# Tuning a nanobody against a YcgL domain

The target was the YcgL domain-containing protein CWE09_05510 from Gammaproteobacteria, and the sequence used may represent just one domain of it.

Target sequence: MLCSIYKSLNKADTYLYLPHQELFSELPQTLQQLFTPHTLVTTLKVTPERRFARFQGAELINHIEQDGYFLQLPPTQQDLLTEFKARSQPSKSE

The starting binder was a 119-residue nanobody (VHH): QVKLEESGGGLVQAGRSLRLSCAASEHNSDTAAMGWFRQAPGKERESVAVISFRTGRLSYADSVKGRFTISRDNAKKTLYLQMNSLKPEDTAVYYCAARDYLTYYFGSWGQGTQVTVSS

This is the structural model for those sequences.
Amino acid sequence: MLCSIYKSLNKADTYLYLPHQELFSELPQTLQQLFTPHTLVTTLKVTPERRFARFQGAELINHIEQDGYFLQLPPTQQDLLTEFKARSQPSKSE
Amino acid sequence: QVKLEESGGGLVQAGRSLRLSCAASEHNSDTAAMGWFRQAPGKERESVAVISFRTGRLSYADSVKGRFTISRDNAKKTLYLQMNSLKPEDTAVYYCAARDYLTYYFGSWGQGTQVTVSS
Repeated sequence: MLCSIYKSLNKADTYLYLPHQELFSELPQTLQQLFTPHTLVTTLKVTPERRFARFQGAELINHIEQDGYFLQLPPTQQDLLTEFKARSQPSKSE
Repeated sequence: QVKLEESGGGLVQAGRSLRLSCAASEHNSDTAAMGWFRQAPGKERESVAVISFRTGRLSYADSVKGRFTISRDNAKKTLYLQMNSLKPEDTAVYYCAARDYLTYYFGSWGQGTQVTVSS
């Protein structure tokens, strides 16, 4: 799946992923307002196996297929703790 | 926040049908999805059916596929759940819920309507 990635210049650490063919101007007003102004970071091919810092490509693809967009908001303190625990697995013998 | 009010619950015999309605009190232009959730006594609340407004995609719990149909009337801002071939296992409080485009959690909830399916 080919996605365009927008970074909000309105809210820190906030990104919007759209199918490449989708026009920003046709988004719901609340999304447009959150990303006004914005910059287009890149366009990239997303596979289900691709890893991103806070999610896997499968999650992004699922959100795009369900909702037509994927919104990455700044992580909460609880989100960061959950990510840390998932990466710091106790034993490798399992 | 959008206000949600469910109706159409009640007592019904197994094998029969009910139609639930959910009226939204606000314009839903900022609503990304709406859905029906249910909670049986002693169980966790579970998703039953969801409609995503931007794509029109529908999703259903496996236990209700082929029996339940989610739909909405855009003119009346009403969400429906048509429940056919009801089973005693469908007995629960049914909730209407909505989420906006800025979250992936359903943050607006109705008061719930009881559905009781007798054998």

Residues are numbered sequentially along each chain, not by an antibody scheme. The target's site combined a nonpolar patch (Pro28 and the helical Thr30, Leu31 and Leu34), a polar helix end (Glu65 to Asp67), and Tyr69 leading into a strand at Phe70 and Leu71. The binder's CDR2 covered the helix end, while CDR3 reached the patch and strand. Every structure and binding outcome here was computed, not measured.

## 1. Y104F

Y104F, in CDR3, ranked lower than the starting design. Tyr104 had rested against the target's His63, Phe70 and Leu71 and hydrogen-bonded to the Leu71 backbone. Phenylalanine, lacking the hydroxyl, lost that bond and the His63 contact.

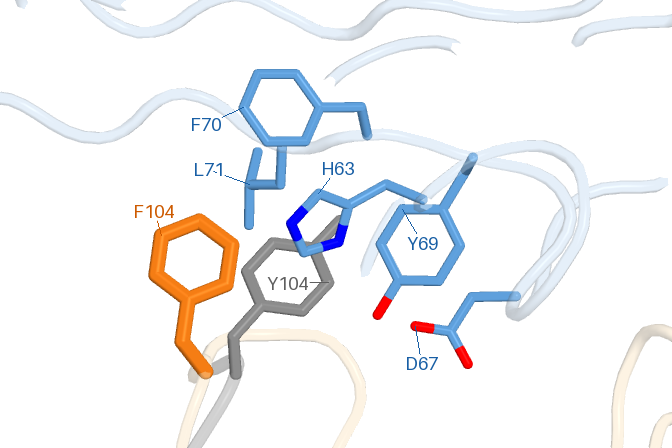
Y104F beside target His63, Tyr69, Phe70 and Leu71, with the old side chain gray, the new one orange and target residues blue. Dashes in these pictures mark polar contacts in a single prediction; a bond that most other predictions lack is treated as absent in the text.

## 2. R57F

R57F, in CDR2, was predicted to improve binding and became the current lead. Arg57 had touched the target's Glu65 and Gln66 and hydrogen-bonded to the Glu65 backbone. Phenylalanine kept only the Gln66 contact, so a rigid ring may cover that side chain better than a flexible, charged arm.

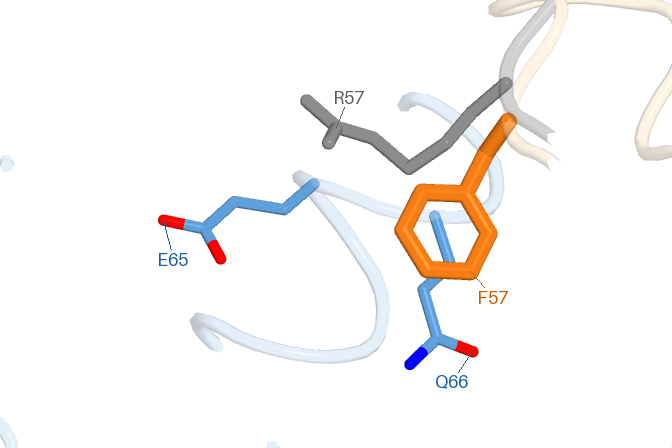
R57F with target Glu65 and Gln66.

## 3. L102E

L102E, in CDR3, brought a large predicted loss. Leu102 had leaned on the target's Thr30, and with glutamate no reliable complex could be modelled. A carboxylate is probably costly to bury beside this leucine-rich helix.

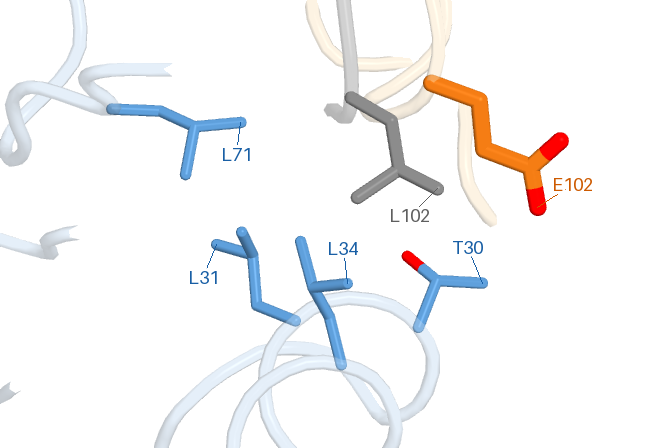
L102E overlaid on the earlier pose, near target Thr30, Leu31, Leu34 and Leu71.

## 4. L102T and Y104F

Together, L102T and Y104F ranked below the current lead. Thr102 met the target's Thr30 and Leu34, while Phe104 lay against Leu71 and Leu73 without the backbone bond. The binder's Asp30 gained a hydrogen bond to Thr30, but its Tyr101 left Leu31. Since Y104F had already been unfavorable alone, threonine's share was unclear.

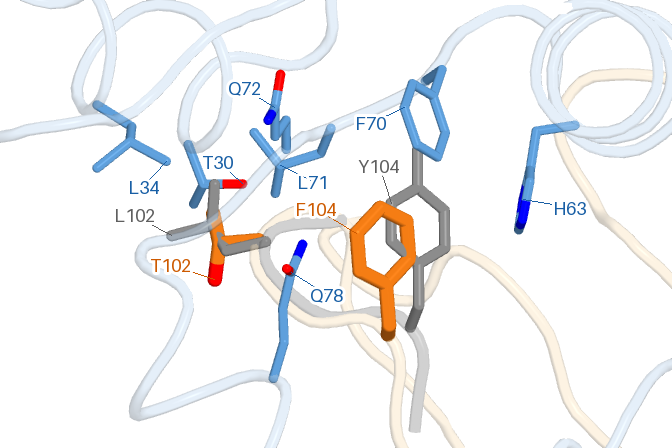
L102T and Y104F, with the old binder overlaid on the new pose, near target Thr30, Leu34, Phe70 and Leu71.

## 5. L102M

For L102M, the predicted effect was negative. Methionine reached beyond the target's Thr30 to Leu34 and Leu71. In CDR2, Arg54 gained bonds to the target backbone at Glu26 and Asp67, while Ser52 lost its bond to Asp67. The wider reach did not pay, perhaps because branched leucine fits with less rearrangement.

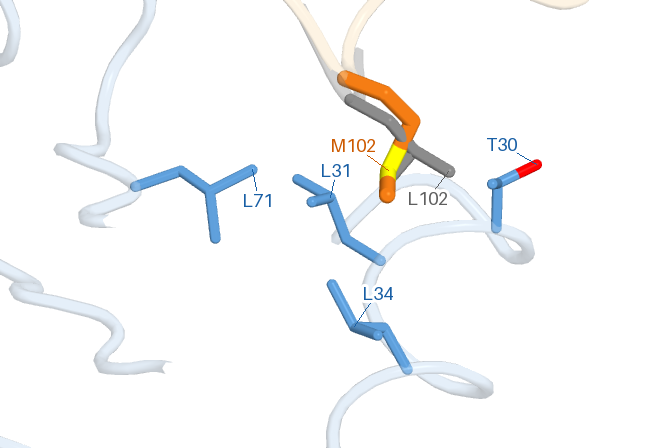
L102M among target Thr30, Leu31, Leu34 and Leu71.

## 6. Y101H and Y104F

The CDR3 pair Y101H and Y104F was predicted to impair binding severely. Tyr101 had nestled among the target's Pro28, Leu31 and Tyr69. Histidine retained Pro28 and hydrogen-bonded to Tyr69, but lost the other packing. Phe104 again lacked the Leu71 bond, and CDR2 contacts shifted. The drop exceeded that of Y104F alone, suggesting that a smaller, polar ring at 101 contributed.

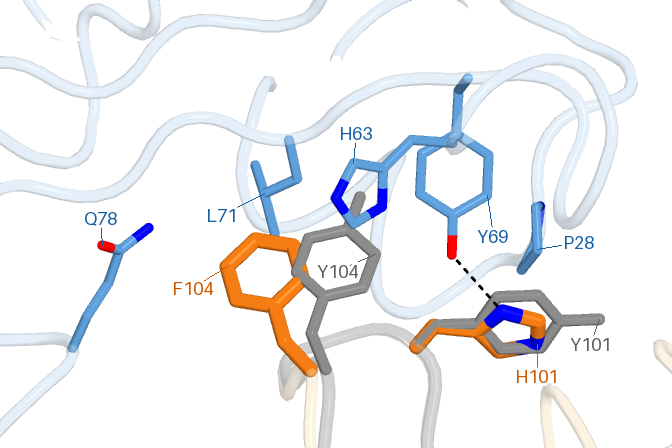
Y101H and Y104F, with the old binder overlaid on the new pose, near target Pro28, His63, Tyr69 and Leu71.

## 7. Y104P

Y104P left the ranking essentially unchanged and was not kept. Proline gave up all of tyrosine's contacts and only grazed the target's Leu73. The binder's Arg99 gained a hydrogen bond to Tyr69, while its Arg54 left Asp67. The new bond or a stiffer loop may have compensated, but the contacts do not settle it.

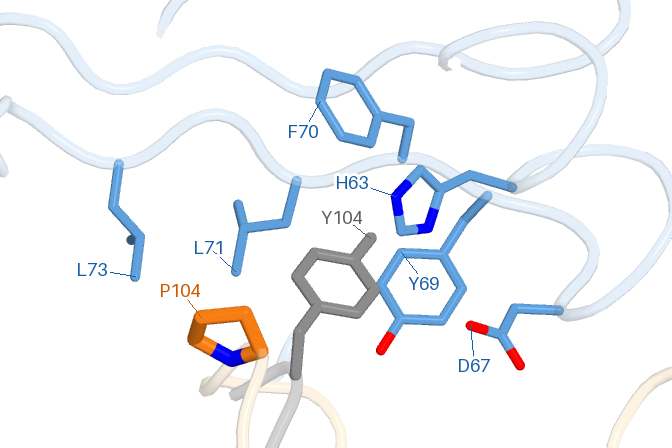
Y104P near target His63, Phe70, Leu71 and Leu73.

## 8. A32I and T55Q

A32I in CDR1 and T55Q in CDR2 ranked far lower, with no dependable binding arrangement. Ala32 had just brushed the target's Tyr69. Thr55 had sat against Gln66 and Asp67, hydrogen-bonding to the Gln66 backbone. Either larger side chain could have crowded the interface.

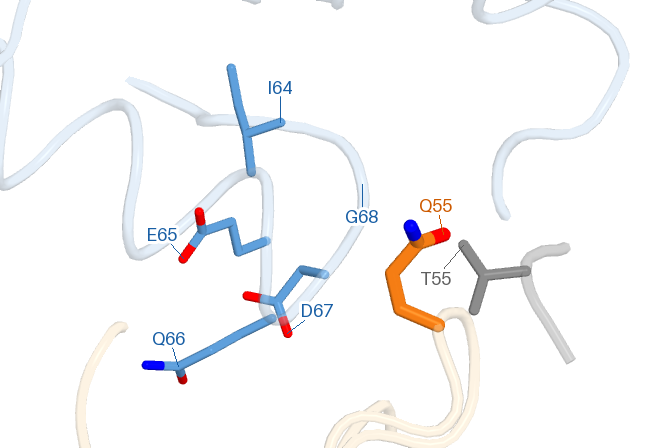
T55Q beside the target stretch from Ile64 to Gly68.

## 9. A32W and F57R

Combining A32W with the reversion F57R was predicted to destabilize the complex greatly, and no convincing placement emerged. Arg57 had been accommodated in the starting design, so tryptophan was the likely cause. There may be little room where the binder's Ala32 approaches the target's Tyr69.

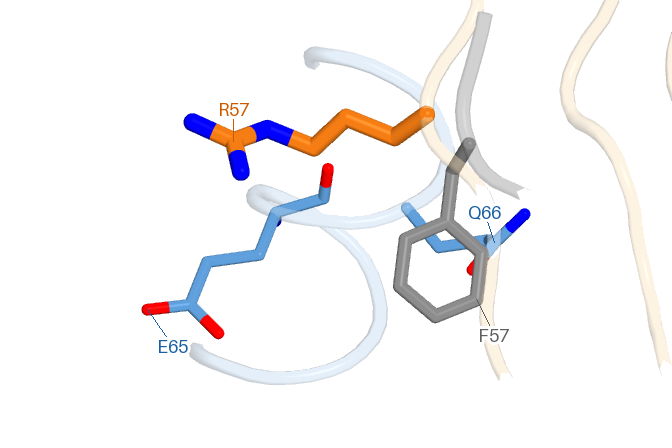
F57R with target Glu65 and Gln66.

## 10. F57G

F57G produced a predicted loss. Glycine's backbone hydrogen-bonded to the target's Gln66, and the binder's Ser52 made new contacts there too. These apparently could not replace the ring's cover over Gln66, and glycine may also have loosened CDR2.

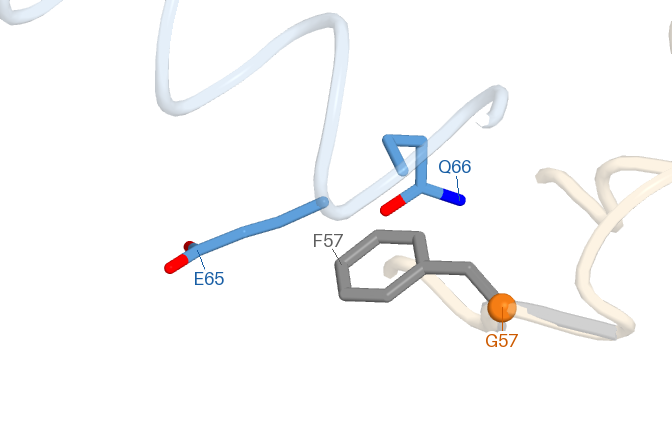
F57G next to target Glu65 and Gln66.

## 11. Y104L

With Y104L, the candidate ranked lower. Leucine made only glancing contact with the target's Leu71, losing tyrosine's packing and hydrogen bond. Hydrophobicity alone did not seem sufficient beside this strand.

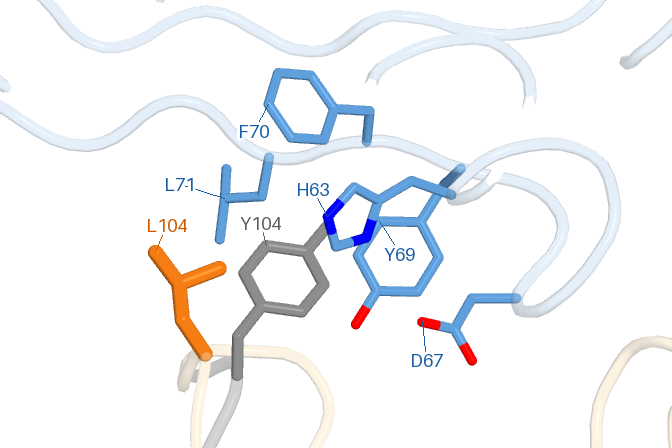
Y104L near target His63, Phe70 and Leu71.

## 12. D100E

D100E, in CDR3, was about neutral in the predictions, and the current lead stood. Aspartate had scarcely reached the target's Tyr69, and glutamate found no lasting partner, consistent with a peripheral position. The binder's Ser52 lost its bond to Asp67 at no evident cost.

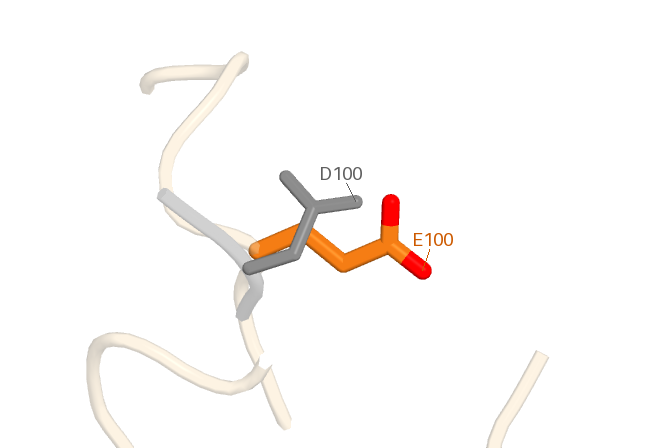
D100E, with no target residue close enough to be drawn.

## 13. Y101R and Y104F

Y101R with Y104F gave a steep predicted loss, and the binder could not be placed with confidence. Both tyrosines had been extensively engaged, Tyr101 at the target's nonpolar patch and Tyr104 at its strand. The milder effect of Y104F alone cast suspicion on the arginine.

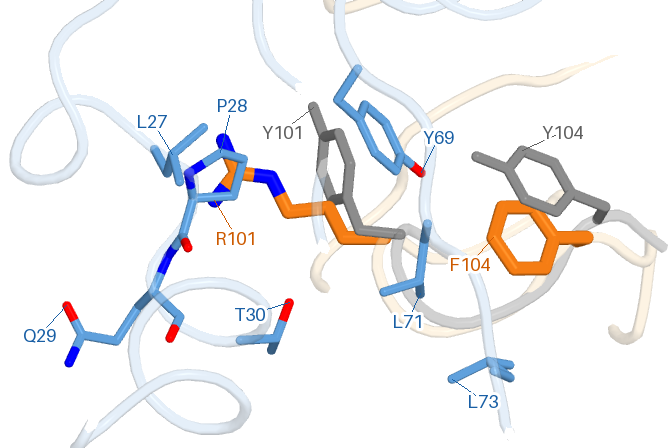
Y101R and Y104F overlaid on the earlier pose, near target Pro28, Thr30, Tyr69 and Leu71.

## 14. Y101R

Y101R alone also ranked far lower and yielded no trustworthy complex, so this substitution was enough to account for the paired result. The surface formed by the target's Pro28, Leu31 and Tyr69 probably suits an aromatic ring and offers little to offset a buried charge.

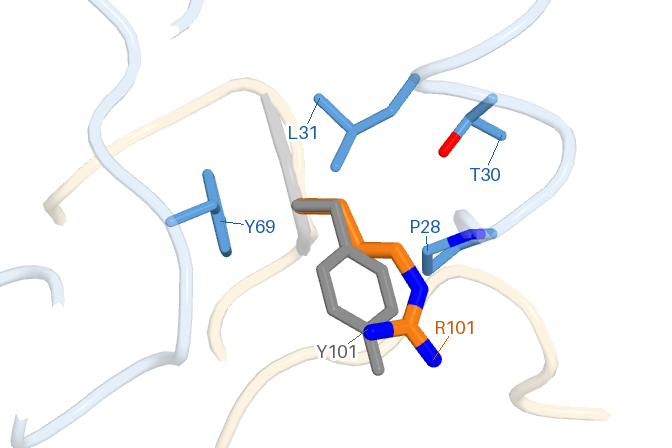
Y101R overlaid on the earlier pose, among target Pro28, Thr30, Leu31 and Tyr69.

## 15. R54S and Y101V

R54S, in CDR2, and Y101V were together predicted to impair binding. Ser54 traded arginine's salt bridge with the target's Glu22 for a bond to the Asp67 backbone, and the binder's Ser52 lost its Asp67 bond. Val101 kept its backbone bond to Tyr69 and touched Pro28 and Thr30, but no longer packed against Leu31 or Tyr69. Either substitution could have been responsible.

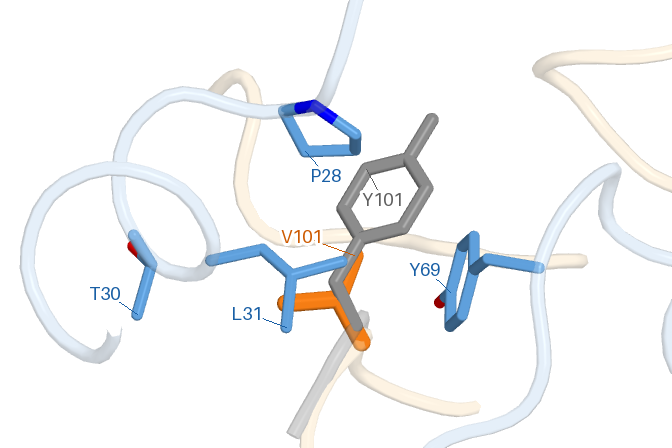
Y101V with target Pro28, Thr30, Leu31 and Tyr69.

## 16. Y104D

The predicted effect of Y104D was negative. Aspartate merely skimmed the target's His63. Short and charged, it reproduced neither tyrosine's packing nor its bond to the Leu71 backbone.

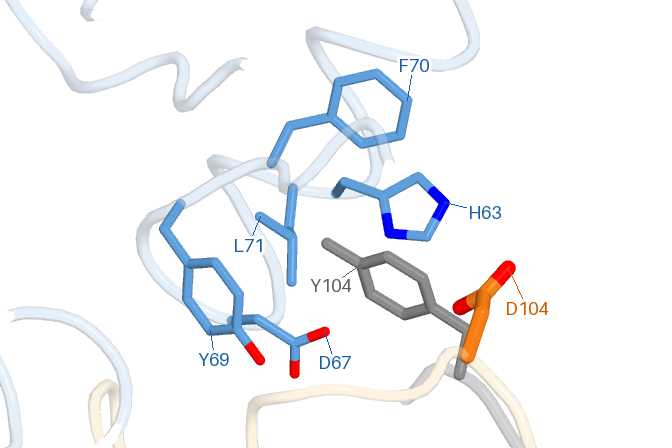
Y104D near target His63, Phe70 and Leu71.

## 17. Y104N

Y104N ranked below the current lead. Asparagine preserved the hydrogen bond to the target's Leu71 backbone but not the packing. The binder's Tyr101 lost its backbone bond to Tyr69, while Arg54 gained contacts with Glu26 and Tyr69. Keeping the Leu71 bond was evidently no guarantee.

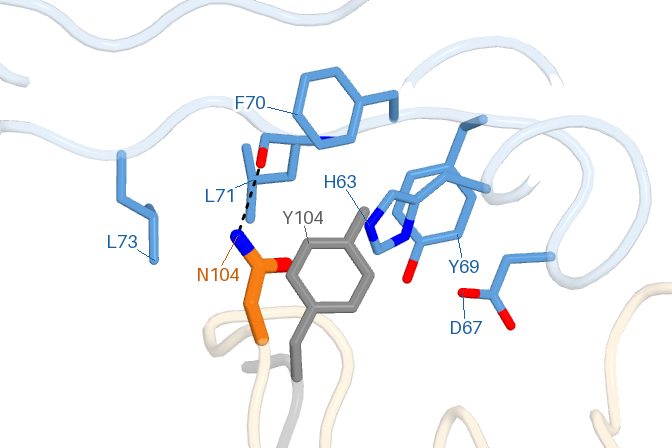
Y104N near target Tyr69, Phe70, Leu71 and Leu73.

## 18. S52F and Y104H

S52F, in CDR2, and Y104H were predicted to stabilize the complex, and this candidate became the current lead. Phe52 replaced serine's hydrogen bonds to the target's Gln66 and Asp67 with packing against both. His104 kept the Leu71 backbone bond without tyrosine's packing, and the binder's Arg99 gained a bond to Tyr69. Another ring over the helix end may have helped, but neither substitution was tested alone.

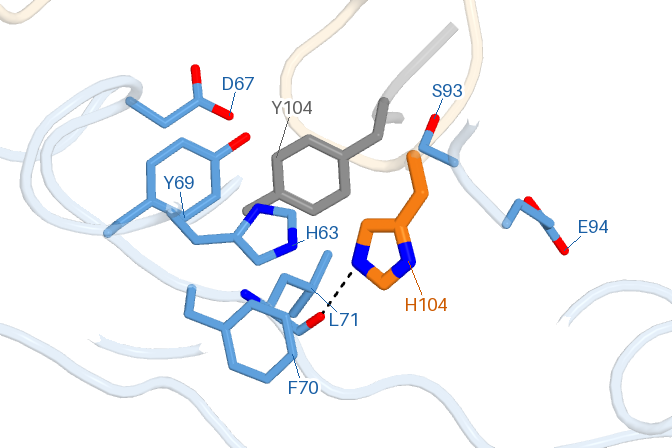
Y104H near target His63, Tyr69, Phe70 and Leu71.

## What the target wants from a binder

The best design carried S52F, R57F and Y104H. It ranked higher than the start, and its predicted interface was moderately confident.

Final sequence: QVKLEESGGGLVQAGRSLRLSCAASEHNSDTAAMGWFRQAPGKERESVAVIFFRTGFLSYADSVKGRFTISRDNAKKTLYLQMNSLKPEDTAVYYCAARDYLTHYFGSWGQGTQVTVSS

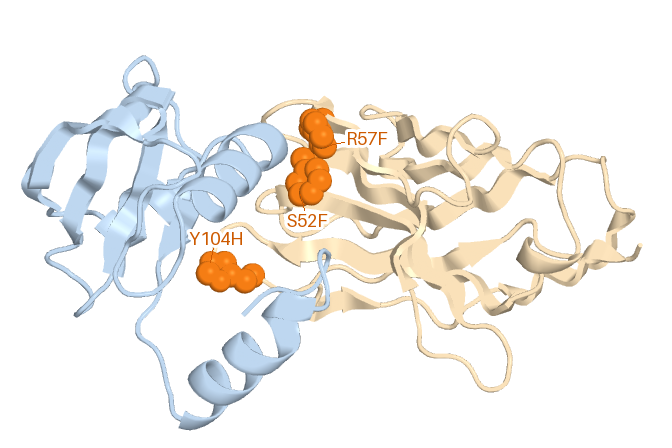
The final complex, with the target pale blue, the binder pale orange and side chains that differ from the start as orange spheres.

In CDR2, the predictions favor aromatic cover over the target's Gln66, from Phe57 and possibly Phe52. Around these rings, the binder retained Thr55 bonded to the Gln66 backbone, and Arg54 and Arg99 in salt bridges with the target's Glu22 and Asp67, although none of them was tested separately.

In CDR3, the predictions favor a large aromatic at 101 and leucine at 102, covering the target's Pro28, Leu31, Leu34 and Tyr69. Position 104 followed no simple rule. Tyrosine, or histidine alongside Phe52, did well while bonding to the target's Leu71 backbone, yet proline was tolerated without that bond and asparagine fell short with it.

The predictions argue most strongly against arginine at 101, glutamate at 102 and, less directly, bulk at 32. They also disfavor glycine at 57, methionine at 102, and phenylalanine, leucine or aspartate at 104.